# Side-chain swaps in a minibinder for a CheY-like receiver

The target is a two-component response regulator receiver (CheY-like) from Campylobacterales.

Target sequence: MNASMKEIIVYCNSIELLYVEDNEEARQFTMELLSRFFKNIAVCENGLEALEIFKVKDISLIMSDINMPKMDGIEMSKKIRDINQDVPIILLSAHNESSFKDSANHAGVTDYLEKPLNLSRLIELLNSFANQQDMEK

Starting minibinder: MQTILERLREVLEELREEGEDEREEGEARFAEENEEELQDLAGREFAQFLNGDYSEEQKVFALDVFMEAQ

Backbone model:
């Protein structure tokens, strides 16, 4: 179950990522990393904005902070699951914070990454999605 | 006889001793010389390589080499 780096990059280029982060500095820092992998990224500042974008764009992967104004990442996930049961939802958590996981699992969240993003973990995650997409085809 | 990751490790060690201006030049050179091997490397092997004892600057360099080869 190993995708090559080329296959991982092809996967990333073929989809649109929805990235949700309310903090401007964190958003800019993380976007520099994500832009190395993804050609198409819709960027939002909160869960309400993200939900509206999800309704009008063909989003194939969601990465979101948890604590955001207006609508946090867990509530956003619940509402997205009312619309789409399958899209992967990845929540970005602060280091050592795990109290959210029971609520997030009930909300249908797919997986978690710690902030700041660890490049190795990101590649492992993308490898798993690239493999799943190939197996379904 | 060296693997692509062994060659990359040597370059990362050398760049720790060089200035930032030479970093971008090294990225492009390595990517050009190793394009097919960089494209074919398994993602899990690269991820495991990145778990090594490298600085964040070294990890970004390694990633940029792979992106340049695409």
């Amino acid at each position: 179950m190993n995708a090559s780096m080329k296959e991982i990059i092809v996967y990333c280029n073929s989809i649109e990522l929805l990235y949700v982060e309310d903090n401007e500095e964190a958003r800019q820092f993380t976007m520099e990393l994500l832009s190395r992998f993804f050609k198409n990224i819709a960027v939002c500042e909160n869960g309400l904005e993200a939900l509206e974008i999800f309704k009008v764009k063909d989003i194939s992967l969601i990465m979101s902070d948890i604590n955001m104004p207006k609508m946090d990442g867990i509530e956003m996930s619940k509402k997205i699951r009312d619309i789409n049961q399958d899209v992967p939802i990845i929540l970005l958590s602060a280091h050592n914070e795990s109290s959210f996981k029971d609520s997030a699992n009930h909300a249908g969240v797919t997986d978690y990454l710690e902030k700041p993003l660890n490049l190795s973990r990101l590649i492992e995650l993308l490898n798993s999605f690239a493999n799943q997409q190939d197996m379904e085809k | 006889m060296q693997t692509i990751l062994e060659r990359l490790r040597e370059v990362l060690e050398e760049l720790r001793e060089e200035g930032e201006d030479e970093r971008e030049e090294g990225e492009a050179r390595f990517a050009e010389e190793n394009e097919e091997e960089l494209q074919d490397l398994a993602g899990r092997e690269f991820a495991q390589f990145l778990n090594g004892d490298y600085s964040e600057e070294q990890k970004v360099f390694a990633l940029d080499v792979f992106m340049e080869a695409q």

All structures and effects described here are computed predictions, judged at the binding interface rather than measured.

## G43A, E56Q and M67V

What happens when the starting design, our first template, takes G43A in helix 3 with E56Q and M67V in helix 4?

Prediction: The variant is expected to be a much weaker binder. In the template, G43 forms a backbone hydrogen bond with target A3, M67 rests against target I9, R36 and F37, and E56 has no lasting partner. The variant cannot be placed reliably, so contacts offer no explanation.

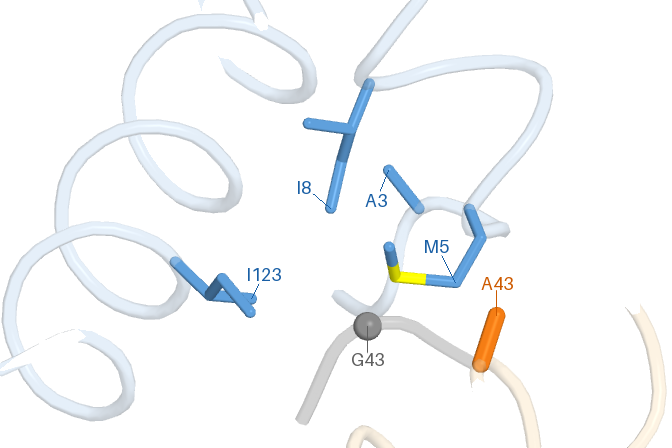
G43A overlaid on the template's pose near target A3, M5, I8 and I123, with the old side chain gray, the new orange and target residues blue. These views use one predicted model apiece and draw its polar contacts as dashes; the text follows the consensus of the predictions, so the two can differ.

## L38E, Q39E, K59Y and V60M

How do L38E and Q39E in helix 2 fare alongside K59Y and V60M in helix 4?

Prediction: A much weaker binder is expected. Q39 originally lies against target K6, their backbones hydrogen-bonded, while L38, K59 and V60 graze target M5, L119 and R36 respectively. No dependable complex emerges, and no single swap can be blamed.

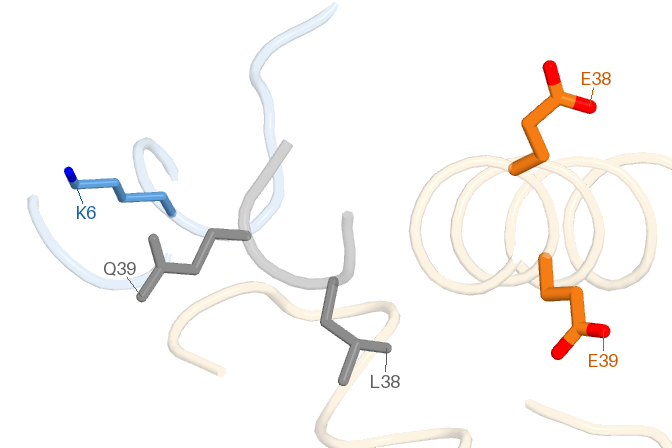
Q39E and L38E overlaid on the template's pose near target K6.

## L38K, R44F and F46L

What if L38K in helix 2 accompanies R44F and F46L in helix 3?

Prediction: This variant is expected to bind much more weakly. The template's F46 nestles against target M5 and I123, while L38 brushes target M5 and R44 skims target M1, N2 and N127. Leucine may fill the phenylalanine's space poorly, but the variant's position is too uncertain to tell.

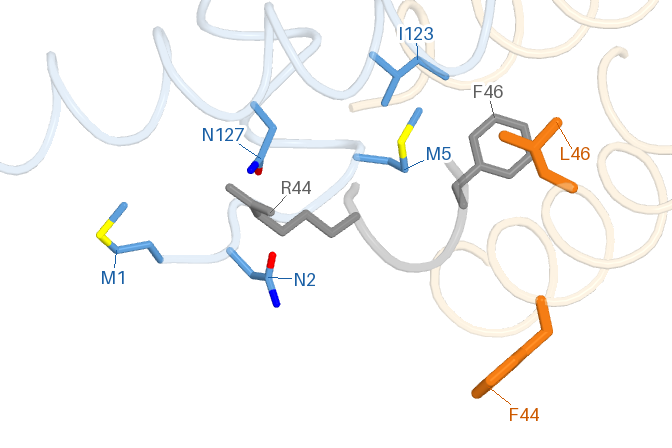
F46L and R44F overlaid on the template's pose near target M1, N2, M5, I123 and N127.

## G43A, R44S, N51K and M67V

Suppose G43A and M67V return, now with R44S and N51K in helix 3?

Prediction: The result is expected to be a stronger binder, and it becomes the template. A43 keeps the backbone bond to target A3 and adds contact with target I8 and N127. S44 hydrogen-bonds to target N2, which arginine only skimmed. K51 trades asparagine's hydrogen bond to target S120 for packing there and a salt bridge with target E124.

V67 retains only light contact with target I9 and R36, while binder V60 settles against that arginine. The new polar pairings may help, though no swap is isolated. Evidently G43A and M67V are tolerable in this company.

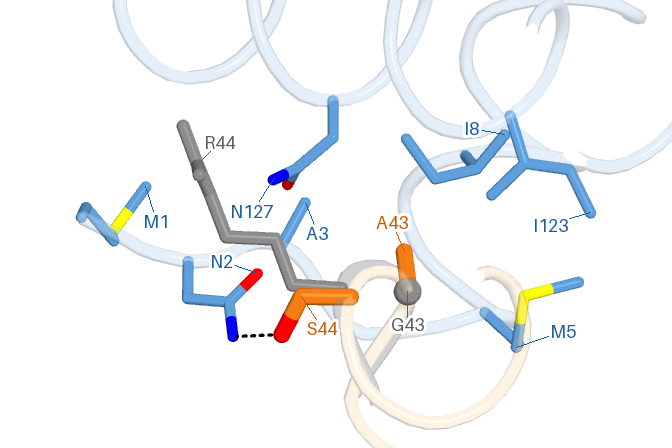
G43A and R44S near target N2, A3, M5, I8, I123 and N127.

## G26L

What does G26L do in helix 2?

Prediction: It is expected to make a stronger binder and is carried forward. Neither residue makes lasting contact with the target, so the interface does not explain this. Leucine favors helices more than glycine does and may steady the binder's fold.

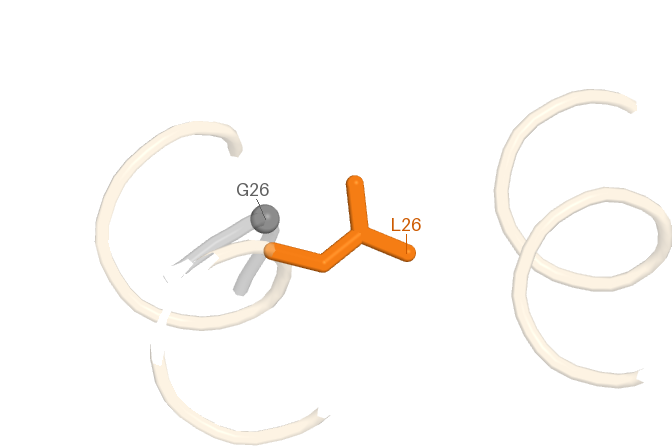
G26L, with no target residue close enough to draw.

## A43G

And if A43G restores the glycine in helix 3?

Prediction: An equally strong binder is expected, more or less, so the template keeps alanine. Glycine loses the contacts with target I8 and N127 but preserves the backbone bond to target A3. The methyl group therefore seems to add little.

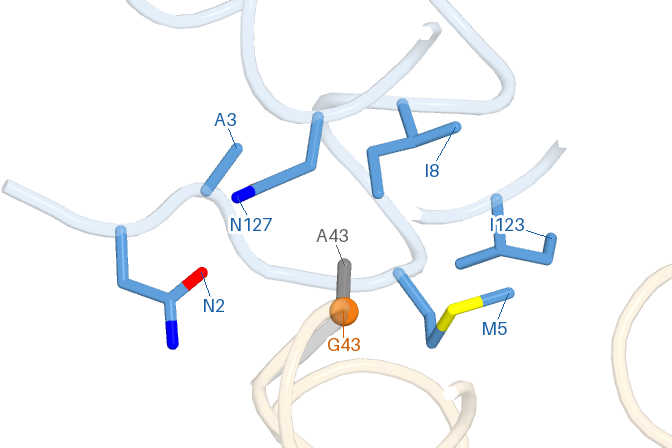
A43G near target N2, A3, M5, I8, I123 and N127.

## L63Q

How does helix 4 take the swap L63Q?

Prediction: The variant is expected to be a much weaker binder. Glutamine meets the same target residues as leucine: R36, F37 and L119. Binder V60 and D64 stop packing against target R36, although binder Q70 gains a hydrogen bond to the target's K6 backbone. Burying a polar amide beside hydrophobic side chains is probably costly, even when the neighbors stay the same.

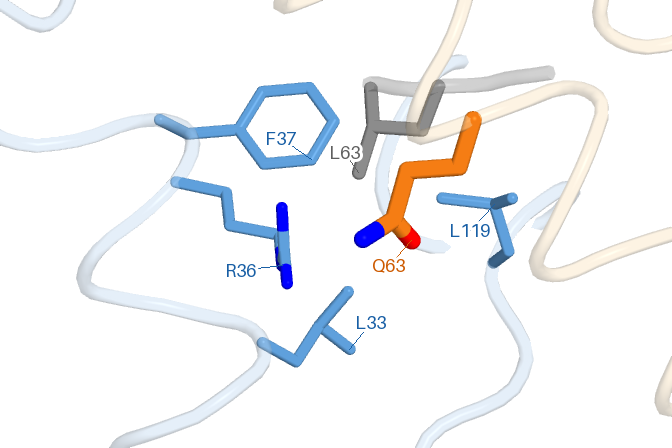
L63Q near target L33, R36, F37 and L119.

## A47Y, K51N and D64H

What follows from A47Y and K51N in helix 3, plus D64H in helix 4?

Prediction: Expect a much weaker binder. The template's A47 sits against target S120, I123 and E124, its backbone hydrogen-bonded to the serine. Binder K51 and D64 form salt bridges with target E124 and R36 respectively. The variant has no trustworthy placement; crowding by tyrosine and removal of the charges are both plausible causes.

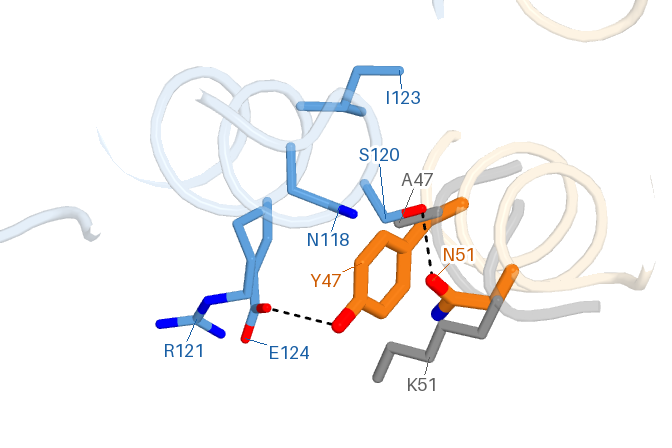
A47Y and K51N near target N118, S120, R121, I123 and E124.

## A42P, E56Q and F66V

What about A42P in the loop before helix 3, with E56Q and F66V in helix 4?

Prediction: This combination is expected to be a stronger binder and becomes the template. P42 grazes target A3 and S4, losing alanine's slight contact with N2. Q56 now brushes target F29 and L33, and V66 meets target M5 as phenylalanine did. Binder L41 also settles against that methionine, and Q70 hydrogen-bonds to the target's K6 backbone. Proline may stiffen the loop usefully, but the credit cannot be divided.

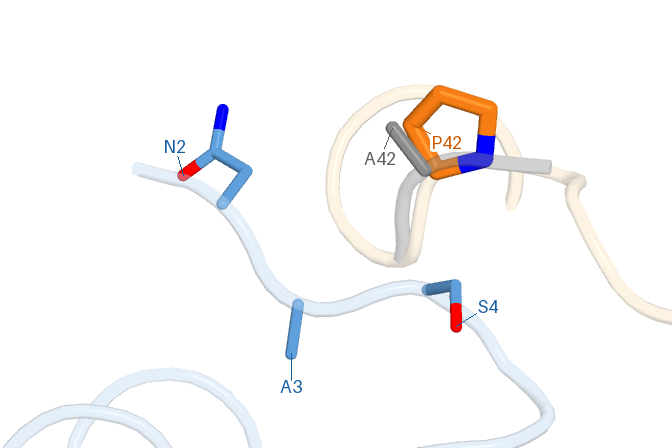
A42P near target N2, A3 and S4.

## I4L, E18L and E35R

How does the binder respond to I4L in helix 1, E18L in a loop and E35R in helix 2?

Prediction: A stronger binder is expected, and all three swaps enter the template. None of these positions engages the target steadily, before or after, and binder Q70 loses its hydrogen bond to target K6. Contacts do not explain the gain, which might reflect the binder's fold or reduced negative charge.

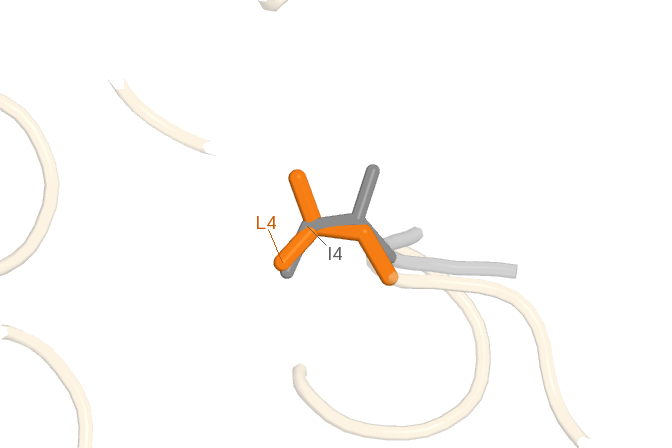
I4L, with no target residue close enough to draw.

## F46L, L50Y, K51N and V67I

Where do F46L, L50Y and K51N in helix 3 lead when joined by V67I in helix 4?

Prediction: They are expected to give a much weaker binder. L46 still meets target M5 and I123, and Y50 adds target I123 to leucine's partners, L119 and S120. I67 presses on target I9, which valine only grazed. N51 regains a hydrogen bond to target S120 but gives up the salt bridge to E124. That loss, the smaller residue at binder position 46 or tyrosine's hydroxyl could each contribute.

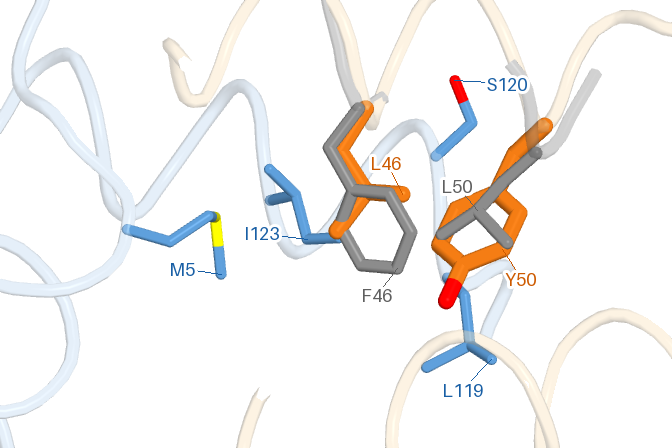
L50Y and F46L near target M5, L119, S120 and I123.

## F46I

What does F46I do by itself in helix 3?

Prediction: The variant is expected to be a weaker binder. Isoleucine touches target M5 and I123, just as phenylalanine does. Both are hydrophobic, so the difference probably lies in size and shape, with the broad ring covering this patch more fully.

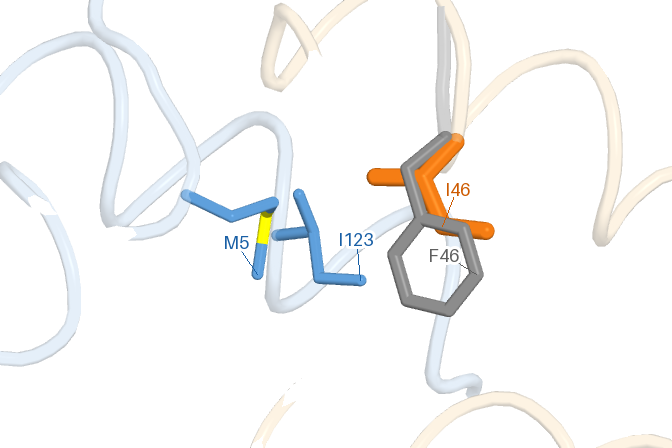
F46I near target M5 and I123.

## A43Q, A47K and L63Y

Suppose helix 3 takes A43Q and A47K while helix 4 takes L63Y?

Prediction: A much weaker binder is expected. In the template, A43 lies against target I8 and N127, A47 against target S120, I123 and E124, and L63 against target R36, F37 and L119. Each swap enlarges a closely fitted residue, so crowding is plausible, though no reliable complex is available to check.

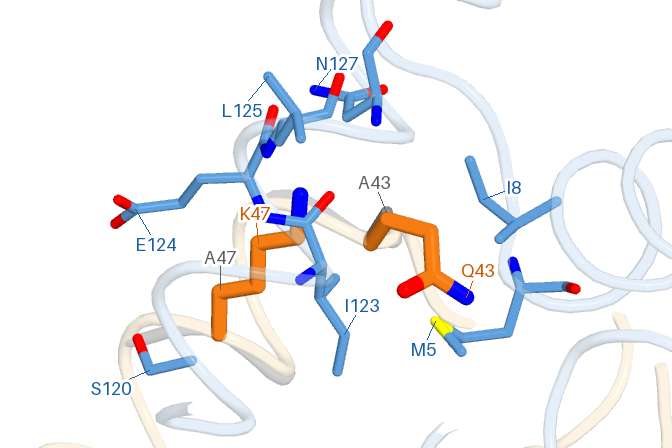
A43Q and A47K overlaid on the template's pose near target M5, I8, S120, I123, E124 and N127.

## L50F

How does L50F play out in helix 3?

Prediction: It is expected to be a comparably strong binder, and the template keeps leucine. Phenylalanine retains target L119 and S120 and reaches I123. Binder Q56 gains packing and a backbone hydrogen bond at target F29, plus a hydrogen bond to target E32. Meanwhile, binder K51 loses its hold on target S120 and E124, so gains and losses may cancel.

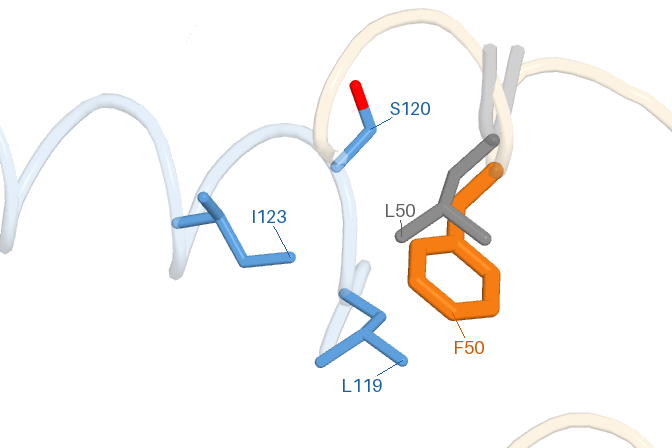
L50F near target L119, S120 and I123.

## F46Y, L50F and K59P

What if L50F comes with F46Y in helix 3 and K59P in helix 4?

Prediction: This variant is expected to be a much weaker binder. Its position on the target is unresolved. Since L50F alone is tolerated, suspicion falls on its companions. Y46 brings a hydroxyl to where phenylalanine met target M5 and I123, and proline may distort the helix where K59 grazed target L119.

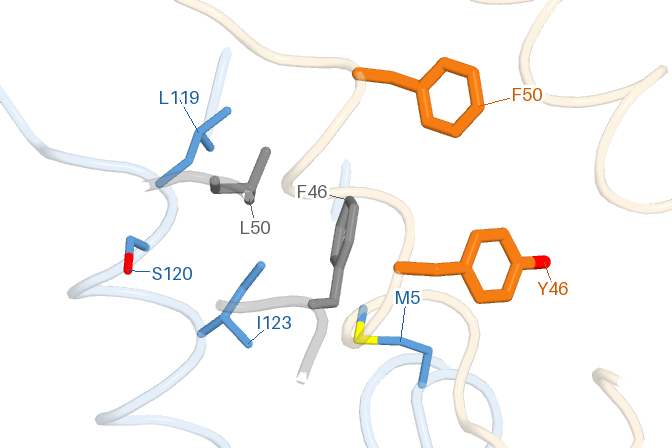
F46Y and L50F overlaid on the template's pose near target M5, L119, S120 and I123.

## P42Q, A47Y and L50W

What comes of the loop swap P42Q with A47Y and L50W in helix 3?

Prediction: Once again a much weaker binder is expected, and no convincing complex forms. The template's P42 only brushes target A3 and S4, but A47 and L50 both sit against target S120. Bulky rings at both positions may hold the helix away from the target.

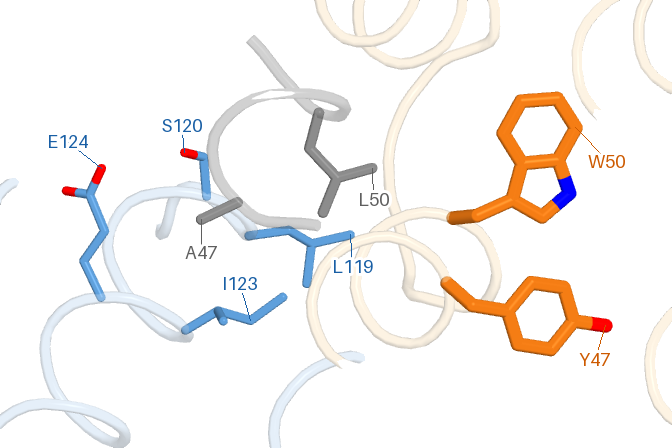
A47Y and L50W overlaid on the template's pose near target L119, S120, I123 and E124.

## A47Q

What is the effect of A47Q alone in helix 3?

Prediction: It is expected to yield a weaker binder. Glutamine keeps the backbone hydrogen bond to target S120 and contact with S120 and E124, but loses I123. Binder K51 also lets go of target S120 and E124. This spot seems to suit a small side chain, consistent with the variants carrying tyrosine or lysine here.

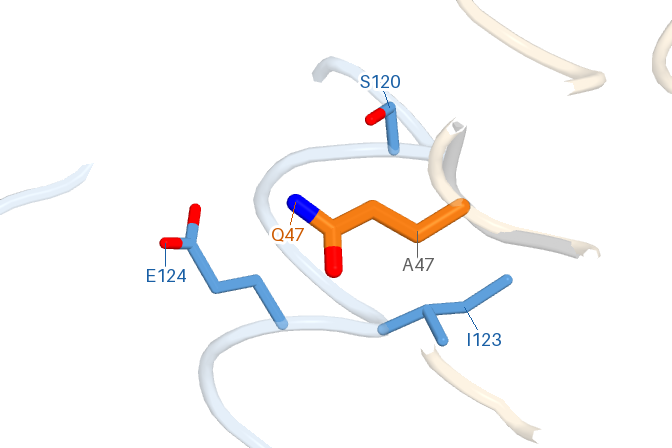
A47Q near target S120, I123 and E124.

## F46A, A47Q and V66N

And when A47Q is combined with F46A in helix 3 and V66N in helix 4?

Prediction: The variant is expected to be a much weaker binder. Q47 and K51 lose the same contacts as with A47Q alone. A46 keeps target M5 but no longer reaches I123, and N66 puts a polar amide against that methionine in place of valine. Thinner hydrophobic cover probably explains the steeper decline.

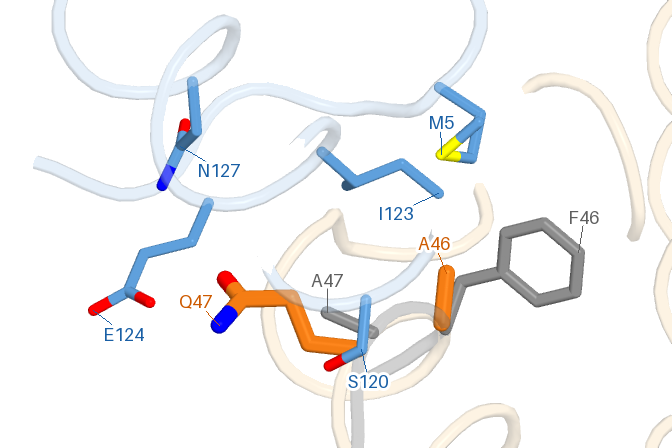
A47Q and F46A near target M5, S120, I123, E124 and N127.

## E25R, A28R, E32A and Q39R

What do E25R, A28R, E32A and Q39R, all in helix 2, do together?

Prediction: The variant is expected to be a binder of about the same strength, so the template stays. The first three positions have no lasting target partner before or after. R39 loses glutamine's packing against target K6 but keeps the backbone hydrogen bond, which may be the more important interaction.

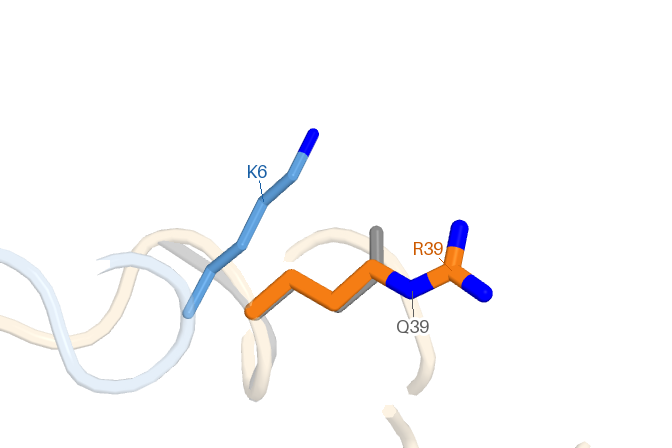
Q39R near target K6.

## What this target wants from a binder

The best design carries I4L, E18L, G26L, E35R, A42P, G43A, R44S, N51K, E56Q, F66V and M67V. It is expected to be a much stronger binder than the starting design, and its interface is predicted with confidence.

Final sequence: MQTLLERLREVLEELRELGEDEREELEARFAEENREELQDLPASEFAQFLKGDYSQEQKVFALDVVVEAQ

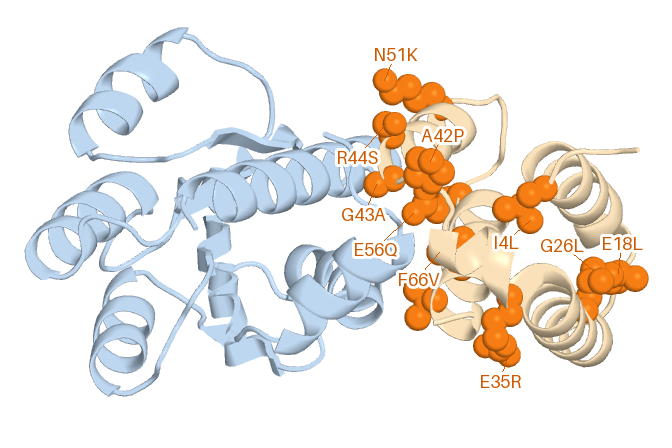
The final complex, with the target pale blue, the binder pale orange and side chains that differ from the start as orange spheres.

The predictions favor a hydrophobic center: binder F46 against target M5 and I123, leucine or phenylalanine at binder position 50 against target L119 and S120, and binder L63 against target R36, F37 and L119. Binder L41 and V66 add cover for target M5. Small residues suit the close approaches of helix 3, with alanine or glycine at 43 and alanine at 47.

Around this center, binder positions 39, 41 and 43 form backbone hydrogen bonds with target K6, M5 and A3 respectively. Binder S44 hydrogen-bonds to target N2, and binder K51 and D64 pair with target E124 and R36, though none of these side chains is tested alone. Away from the interface, the predictions favor leucine over glycine at binder position 26.

The swaps they disfavor most clearly are a polar glutamine at binder position 63, a larger residue at 47 and a smaller one in place of F46.